User: A phenylalanine sits in a loop of my target, a late embryogenesis abundant protein from Desulfurobacteriaceae, near a helix rich in hydrophobic side chains. I have a 92-residue minibinder for this site.

Target: MKKLLKLLLPLVLVVSCTYELSIPESKLESYVCKEFPKKSEIFLSKVIVKNPDLKLLGNNKGELSFYLEVVPPLGKEIDAKVDAIGTFQFDSKTKTLYLVDLKPKDVVLNGKKFESDLVNKTVNFIIRDVLKGIPVYKIEGKKAKLVKGIEIKRGKLVVKLGI

Starting binder: SEEEIERLKRELKKSKEFIDFLKELLAENKEEYKKIKKKYEEAIKKGESKEVIEKLKKKLKNLKDDYGFIADMKIYFSEVYKVYKKRLKELQ

Predicted complex (target, then binder):
């Protein structure tokens, strides 16, 4: 009786196990950095978004900090540092996690910090097409078929795997 | 080339939309500034606390700074627009 239970216990654990894969924020930031610099021509000016910094805030929220350059054909370059908040969406077809709906929260230009809705709307108008969906992680290999859920915790991504 | 002309037309349209958006934001800022300035003047007249008056004064300064930022961007992109509008006429 006890020998048979000992044999069955490991088999039951294997069959009924669900487990979590924890991915640190730094690995997601690594993936994000591959998408940058993002360059576009908007409003007859070159727009460059570069030097991203990703923070996982938990509760399906992320902060992306970056530098924004607006380089017009004539005149002076505009350089700003932007902190934006977005949410995550998992595309189950491509097994890719995206940071979406980025909204500027803070803008620093010439050493002055702007926390106003007016300035944030202006910056959003400039960046909305360049930053409309940023891949932050792709689940690859055989594990991709086992994904049952995704959770954003502070400082890490948790992927729930199971059969 | 026809491709360059069509690209320039699209970019000028987008640039105009942005300039018009900035004009709307400046109008919103002006209305908010008027409201806060009225509150500030009433607070002085009523003898409100120093803390209330300084808070309103800081709001007015922030609205002024915001206006400056957006107005400078409007001026800047308006000048770019004018240059490329002229270029489009020359290509046609």
């Amino acid at each position: 009786m006890k020998k048979l239970l000992k044999l069955l216990l490991p088999l039951v654990l294997v069959v009924s196990c669900t487990y979590e894969l924890s991915i640190p924020e730094s690995k997601l930031e690594s993936y994000v950095c591959k998408e940058f610099p993002k360059k576009s021509e908007i409003f007859l000016s070159k727009v460059i978004v570069k030097n991203p910094d990703l923070k996982l805030l938990g509760n399906n929220k992320g902060e992306l900090s970056f530098y924004l350059e607006v380089v017009p054909p004539l005149g002076k370059e505009i350089d700003a540092k932007v902190d934006a908040i977005g949410t995550f969406q998992f595309d189950s077809k491509t097994k890719t996690l995206y940071l979406v709906d980025l909204k500027p929260k803070d803008v620093v230009l010439n050493g002055k910090k702007f926390e106003s809705d007016l300035v944030n709307k202006t910056v959003n108008f400039i960046i909305r097409d360049v930053l409309k969906g940023i891949p932050v992680y792709k689940i690859e290999g055989k594990k991709a078929k086992l994904v049952k859920g995704i959770e954003i915790k502070r400082g890490k991504l948790v992927v729930k795997l199971g059969i | 080339s026809e491709e360059e002309i069509e690209r320039l037309k699209r970019e000028l349209k987008k640039s105009k939309e942005f300039i018009d958006f900035l004009k709307e934001l400046l109008a919103e800022n002006k209305e908010e500034y008027k409201k806060i300035k009225k509150k500030y003047e009433e607070a002085i007249k009523k003898g409100e606390s120093k803390e209330v008056i300084e808070k309103l004064k800081k709001k007015l300064k922030n609205l002024k700074d915001d206006y400056g930022f957006i107005a400078d961007m409007k001026i800047y992109f308006s000048e770019v627009y004018k240059v490329y509008k002229k270029r489009l006429k020359e290509l046609q």

How do they fit together?

Model: The structures, and every verdict on whether a mutation strengthens, weakens or maintains binding, come from computation rather than measurement. That phenylalanine is target F43. The binder's first helix runs past it and along target K121, T122, F125 and I126. Its second helix reaches target K112 to V119 and the loop around target P73. Each candidate is compared with the baseline, the best design so far.

User: What happens with K to V at position 14 and E to W at position 28, both in the first helix?

Model: This candidate scores far below the starting design. Binder K14 originally rests against target F43, while E28 has no stable partner. The mutant cannot be placed reliably on the target, so there are no new contacts to explain the drop.

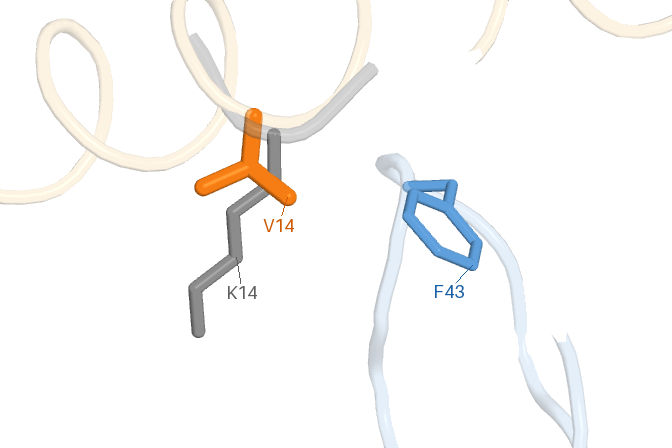
K to V at position 14 beside target F43, with the old side chain gray, the new one orange and target residues blue. Throughout, dashed lines are the polar contacts of just the one model drawn; some don't hold up in repeat predictions, and the text doesn't count them.

User: And E to R at position 11 with F to A at position 18?

Model: It is predicted to bind worse. Binder F18 nestles among target F43, T122, F125 and I126, whereas alanine reaches only F125. Binder E11 hydrogen-bonds to the backbone of target F43, which arginine merely grazes. Either loss could matter.

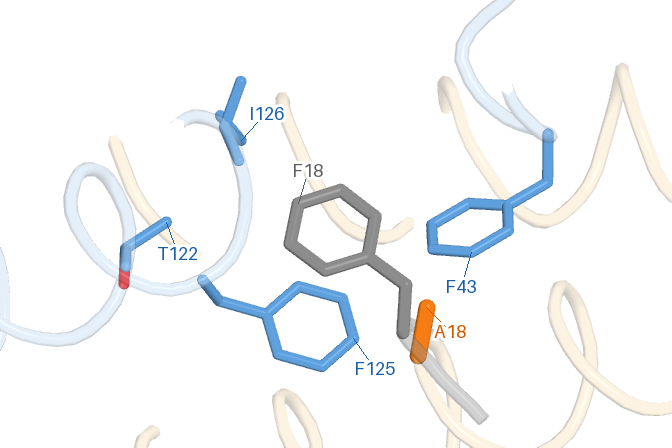
F to A at position 18, with target F43, T122, F125 and I126.

User: How about E to Q at position 11 and F to Y at position 77, in the second helix?

Model: Predicted affinity rises, and this becomes the baseline. Binder Q11 hydrogen-bonds to the backbone of target E41 and L44 as well as F43, plausibly because an amide can both donate and accept. Binder Y77 stays against target F43, trading contact with target V70 for a hydrogen bond to target S45. The gain belongs to the pair.

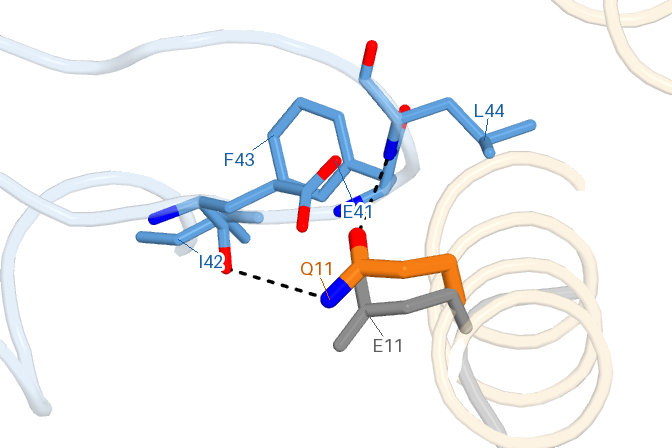
E to Q at position 11, with target E41, I42, F43 and L44.

User: What of E to M at position 17 with F to A at position 18?

Model: The pair is computed to be strongly unfavorable. Binder E17 only brushes target F125, and methionine finds no lasting contact. Binder A18 touches target F43 and F125 but loses T122 and I126, so the missing ring is the likelier cause.

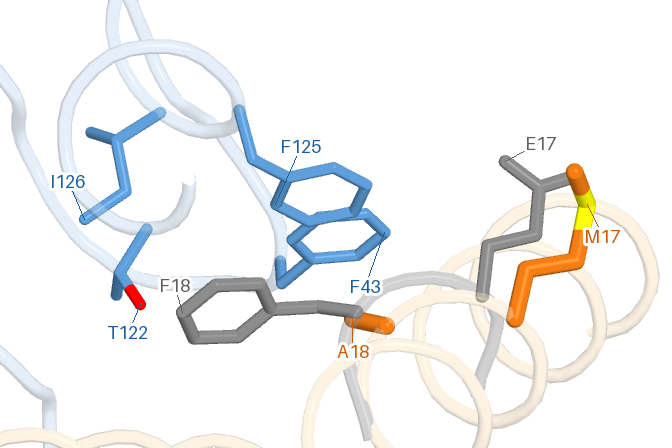
F to A at position 18 and E to M at position 17, with target F43, T122, F125 and I126.

User: Suppose we make L to N at position 22 and L to S at position 25?

Model: That is expected to hurt. Binder residue 22 skims target T122 either way, but S25 keeps only target L118, where leucine also lies against K121. Smaller, polar side chains probably cover this greasy stretch of helix less well.

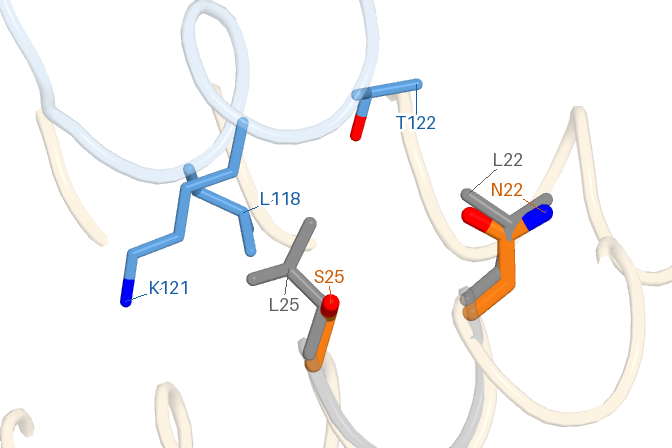
L to S at position 25 and L to N at position 22, with target L118, K121 and T122.

User: What about F to Y at position 18 and F to W at position 21?

Model: Predicted affinity falls sharply. Binder Y18 hydrogen-bonds to the backbone of target T122 but no longer packs against that residue or I126. Binder W21 adds target T122 to its neighbors K121 and F125, while binder E28 loses a salt bridge to target K121. The larger side chains may crowd each other.

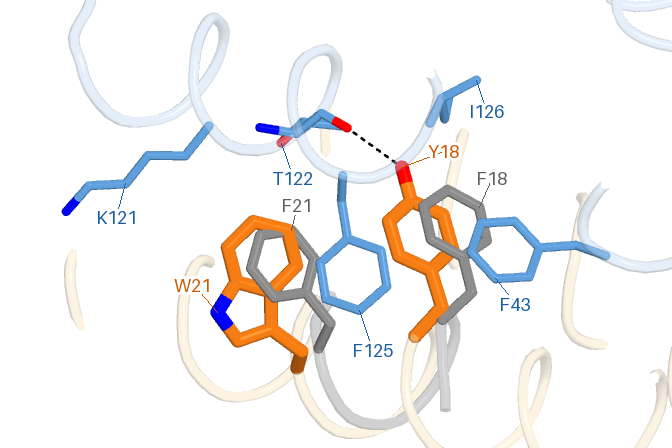
F to Y at position 18 and F to W at position 21, with target F43, K121, T122, F125 and I126.

User: And S to T at position 15 with N to Q at position 29?

Model: This scores above the baseline and replaces it. Binder residue 15 still meets target F43, and residue 29 still meets target L118, while binder L22 settles against target T122. Both new residues have an extra carbon, which may improve the fit, but the contacts say little more.

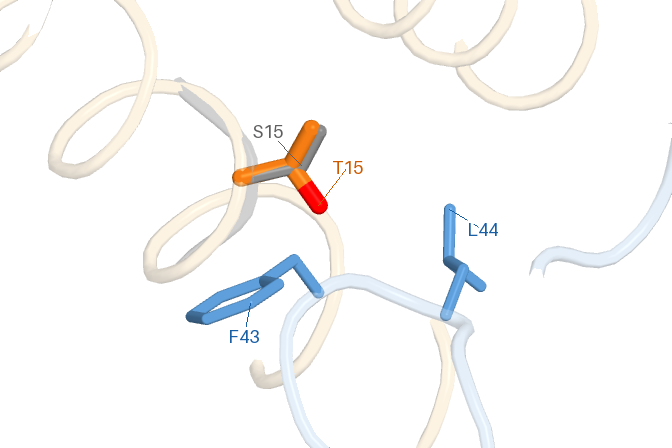
S to T at position 15, with target F43 and L44.

User: In the second helix, what do N to H at position 62 and D to E at position 65 do?

Model: Predicted binding is essentially unchanged, so the baseline stays. Neither residue at binder position 62 engages the target consistently, and either acid at 65 forms a salt bridge with target K112.

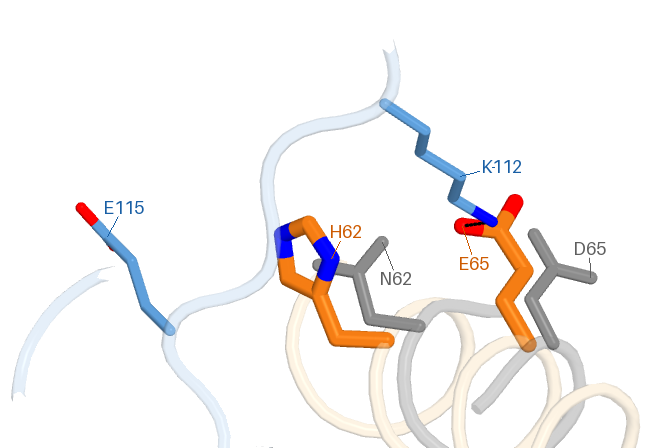
N to H at position 62 and D to E at position 65, with target K112 and E115.

User: How does R to L at position 7 fare with L to V at position 26?

Model: The candidate is predicted to bind worse. Binder R7 forms a salt bridge with target E41, which leucine cannot do, and V26 gives up a faint touch on target L118. Binder L22 also slips off target T122. The cause could lie with either mutation.

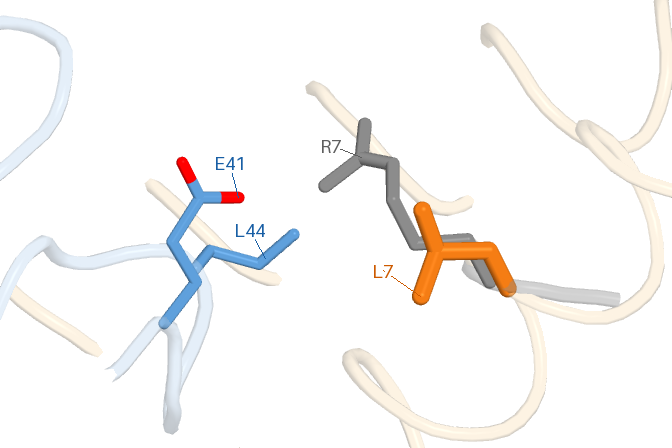
R to L at position 7, with target E41 and L44.

User: And R to V at position 7 with F to E at position 21?

Model: It scores about level with the baseline and is not kept. The salt bridge to target E41 disappears again, suggesting that it is dispensable. Binder E21 still lies against target F125, though it loses the ring's contact with K121.

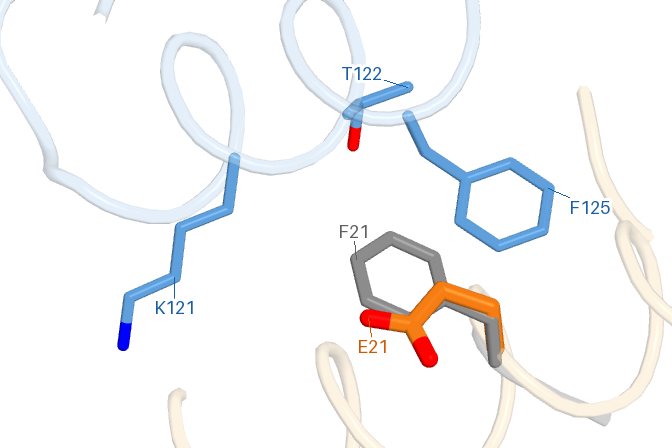
F to E at position 21, with target K121, T122 and F125.

User: What about Y to F at position 67 and Y to F at position 77?

Model: Removing these hydroxyls is computed to be unfavorable. Binder residue 67 hardly reaches target L118 in either form. Binder F77 still contacts target F43 but cannot hydrogen-bond to S45, which seems the more likely reason.

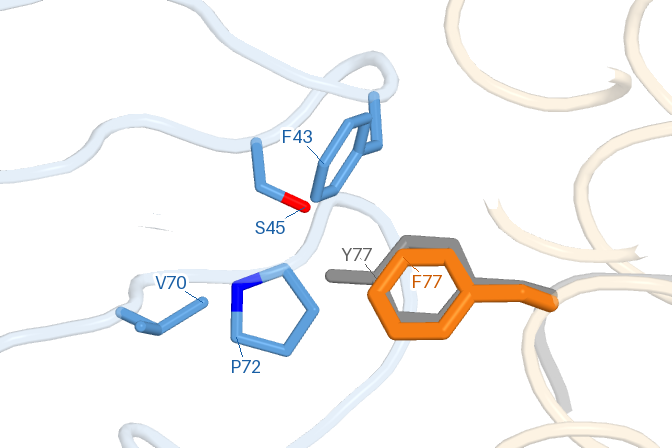
Y to F at position 77, with target F43, S45, V70 and P72.

User: Take Q to N at position 11 and I to V at position 70.

Model: Predicted affinity holds roughly steady, and the baseline stands. Binder N11 retains hydrogen bonding only to the backbone of target L44. Binder V70 keeps target L118 but loses V119 and T122. New contacts from binder K14 to target I42 and F43 may compensate.

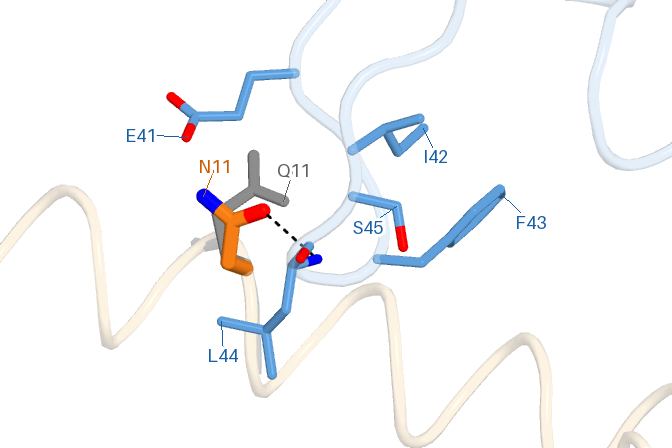
Q to N at position 11, with target E41 through S45.

User: What follows from R to M at position 7 and F to K at position 18?

Model: The candidate is predicted to bind much worse. Binder M7 lets go of target E41. Binder K18 gains a salt bridge with target D129 and a hydrogen bond to the F125 backbone, but abandons F43, T122 and I126, and the binder shifts on the target. Those polar contacts seem a poor substitute for a buried ring.

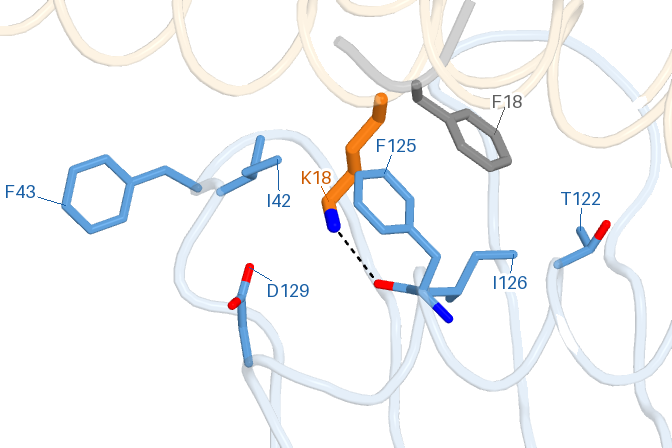
F to K at position 18, with target I42, F43, T122, F125, I126 and D129.

User: And Q to V at position 11 with D to Y at position 66?

Model: These mutations are expected to hurt. Binder V11 touches the target F43 loop, but its side chain cannot hydrogen-bond. Binder Y66 exchanges a hydrogen bond to target S116 for bonds to T122 and the L118 backbone. Meanwhile binder F18 loses target T122 and I126, perhaps displaced by the added bulk.

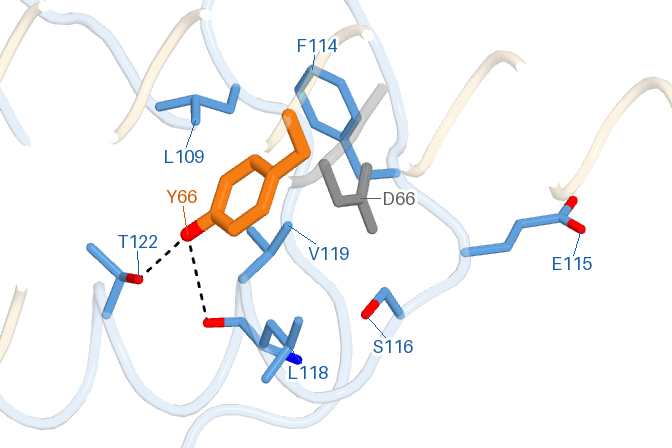
D to Y at position 66, with target F114, S116, L118, V119 and T122.

User: How about F to S at position 18 and L to Y at position 25?

Model: This scores far below the baseline. Binder F18 normally fills the hydrophobic patch beside target F43, and L25 covers target L118 and K121. No trustworthy bound arrangement emerges for the mutant, so blaming the small, polar serine is only an inference.

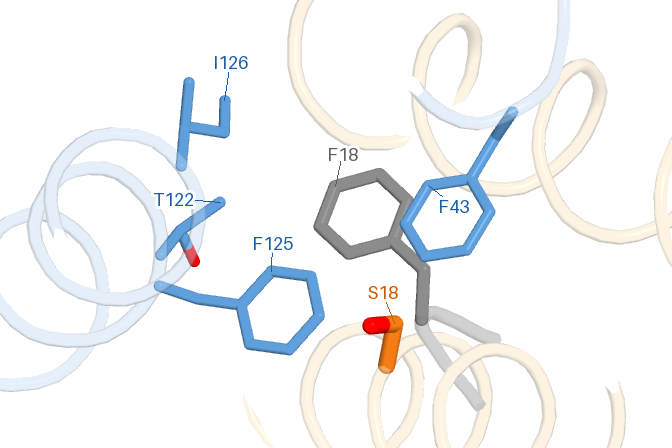
F to S at position 18, with target F43, T122, F125 and I126.

User: What do Y to V at position 76 and Y to W at position 77 give?

Model: The pair is computed to be about neutral and is not adopted. Binder V76 keeps target P72 but loses the tyrosine's backbone hydrogen bonds to L74 and G75. Binder W77 still bonds to target S45, adds a bond to the F43 backbone, and reaches V70, P72 and I78. The gains and losses may cancel.

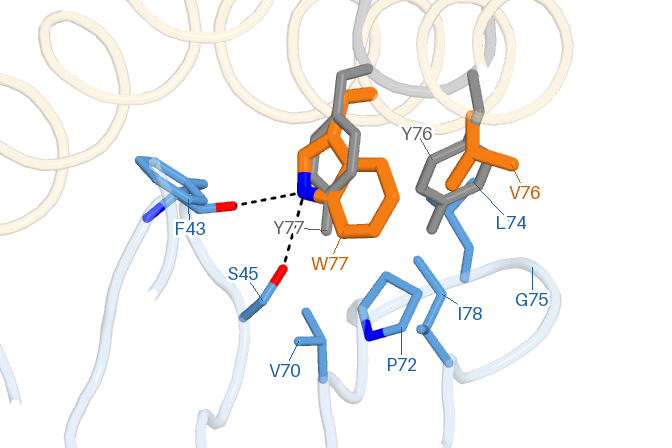
Y to W at position 77 and Y to V at position 76, with target F43, S45, V70, P72, L74, G75 and I78.

User: And R to Y at position 7 with D to A at position 66?

Model: It is predicted to bind better and becomes the baseline. Binder Y7 replaces the salt bridge to target E41 with a hydrogen bond. Binder A66 keeps target F114 while giving up S116 and V119. Alanine favors helices and may be easier to bury than aspartate, but neither mutation is tested alone.

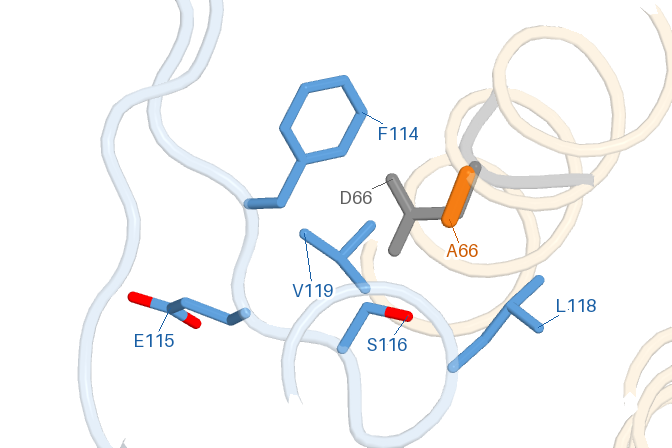
D to A at position 66, with target F114, E115, S116, L118 and V119.

User: What about Q to L at position 11 and Y to V at position 84?

Model: Predicted affinity falls steeply. Binder L11 touches target L44 but loses the glutamine's hydrogen bonds to the loop backbone. Near the end of the second helix, binder V84 keeps target L44 but falls short of P73. Both probably loosen the hold around L44.

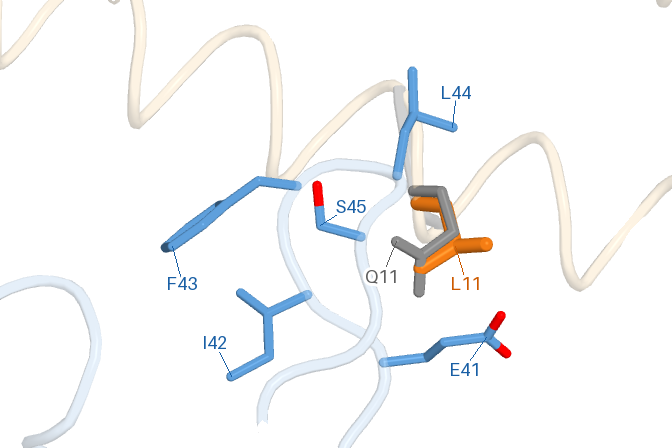
Q to L at position 11, with target E41 through S45.

User: Which design comes out best overall?

Model: The one carrying Y7, Q11, T15, Q29, A66 and Y77. It scores far above the start, and its interface is modelled with confidence.

Final binder: SEEEIEYLKRQLKKTKEFIDFLKELLAEQKEEYKKIKKKYEEAIKKGESKEVIEKLKKKLKNLKDAYGFIADMKIYYSEVYKVYKKRLKELQ

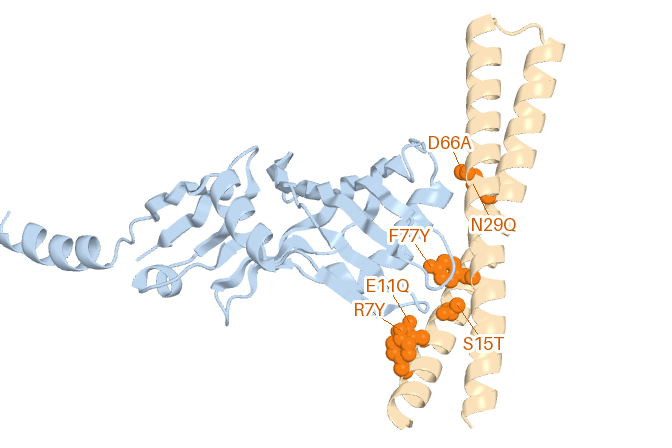
The final complex, with the target pale blue, the binder pale orange and side chains that differ from the start as orange spheres.

User: So what does this target want from a binder?

Model: Since the mutations come in pairs, the lessons are inferences. The predictions favor phenylalanine at binder position 18, between target F43 and the T122, F125 and I126 patch. They favor an amide at binder position 11 for the target's loop backbone, and an aromatic hydrogen-bond donor at 77 for target S45. Binder leucines at 22 and 25 cover the target helix, while Y84 spans target L44 and P73. Tyrosine at binder position 7 and alanine at 66 do well together, and positions 21, 70 and 76 appear more forgiving.

The predictions argue against replacing binder F18, even with tyrosine, against aliphatic residues or arginine at 11, against small polar residues at 22 and 25 together, and against a bulky ring at 66.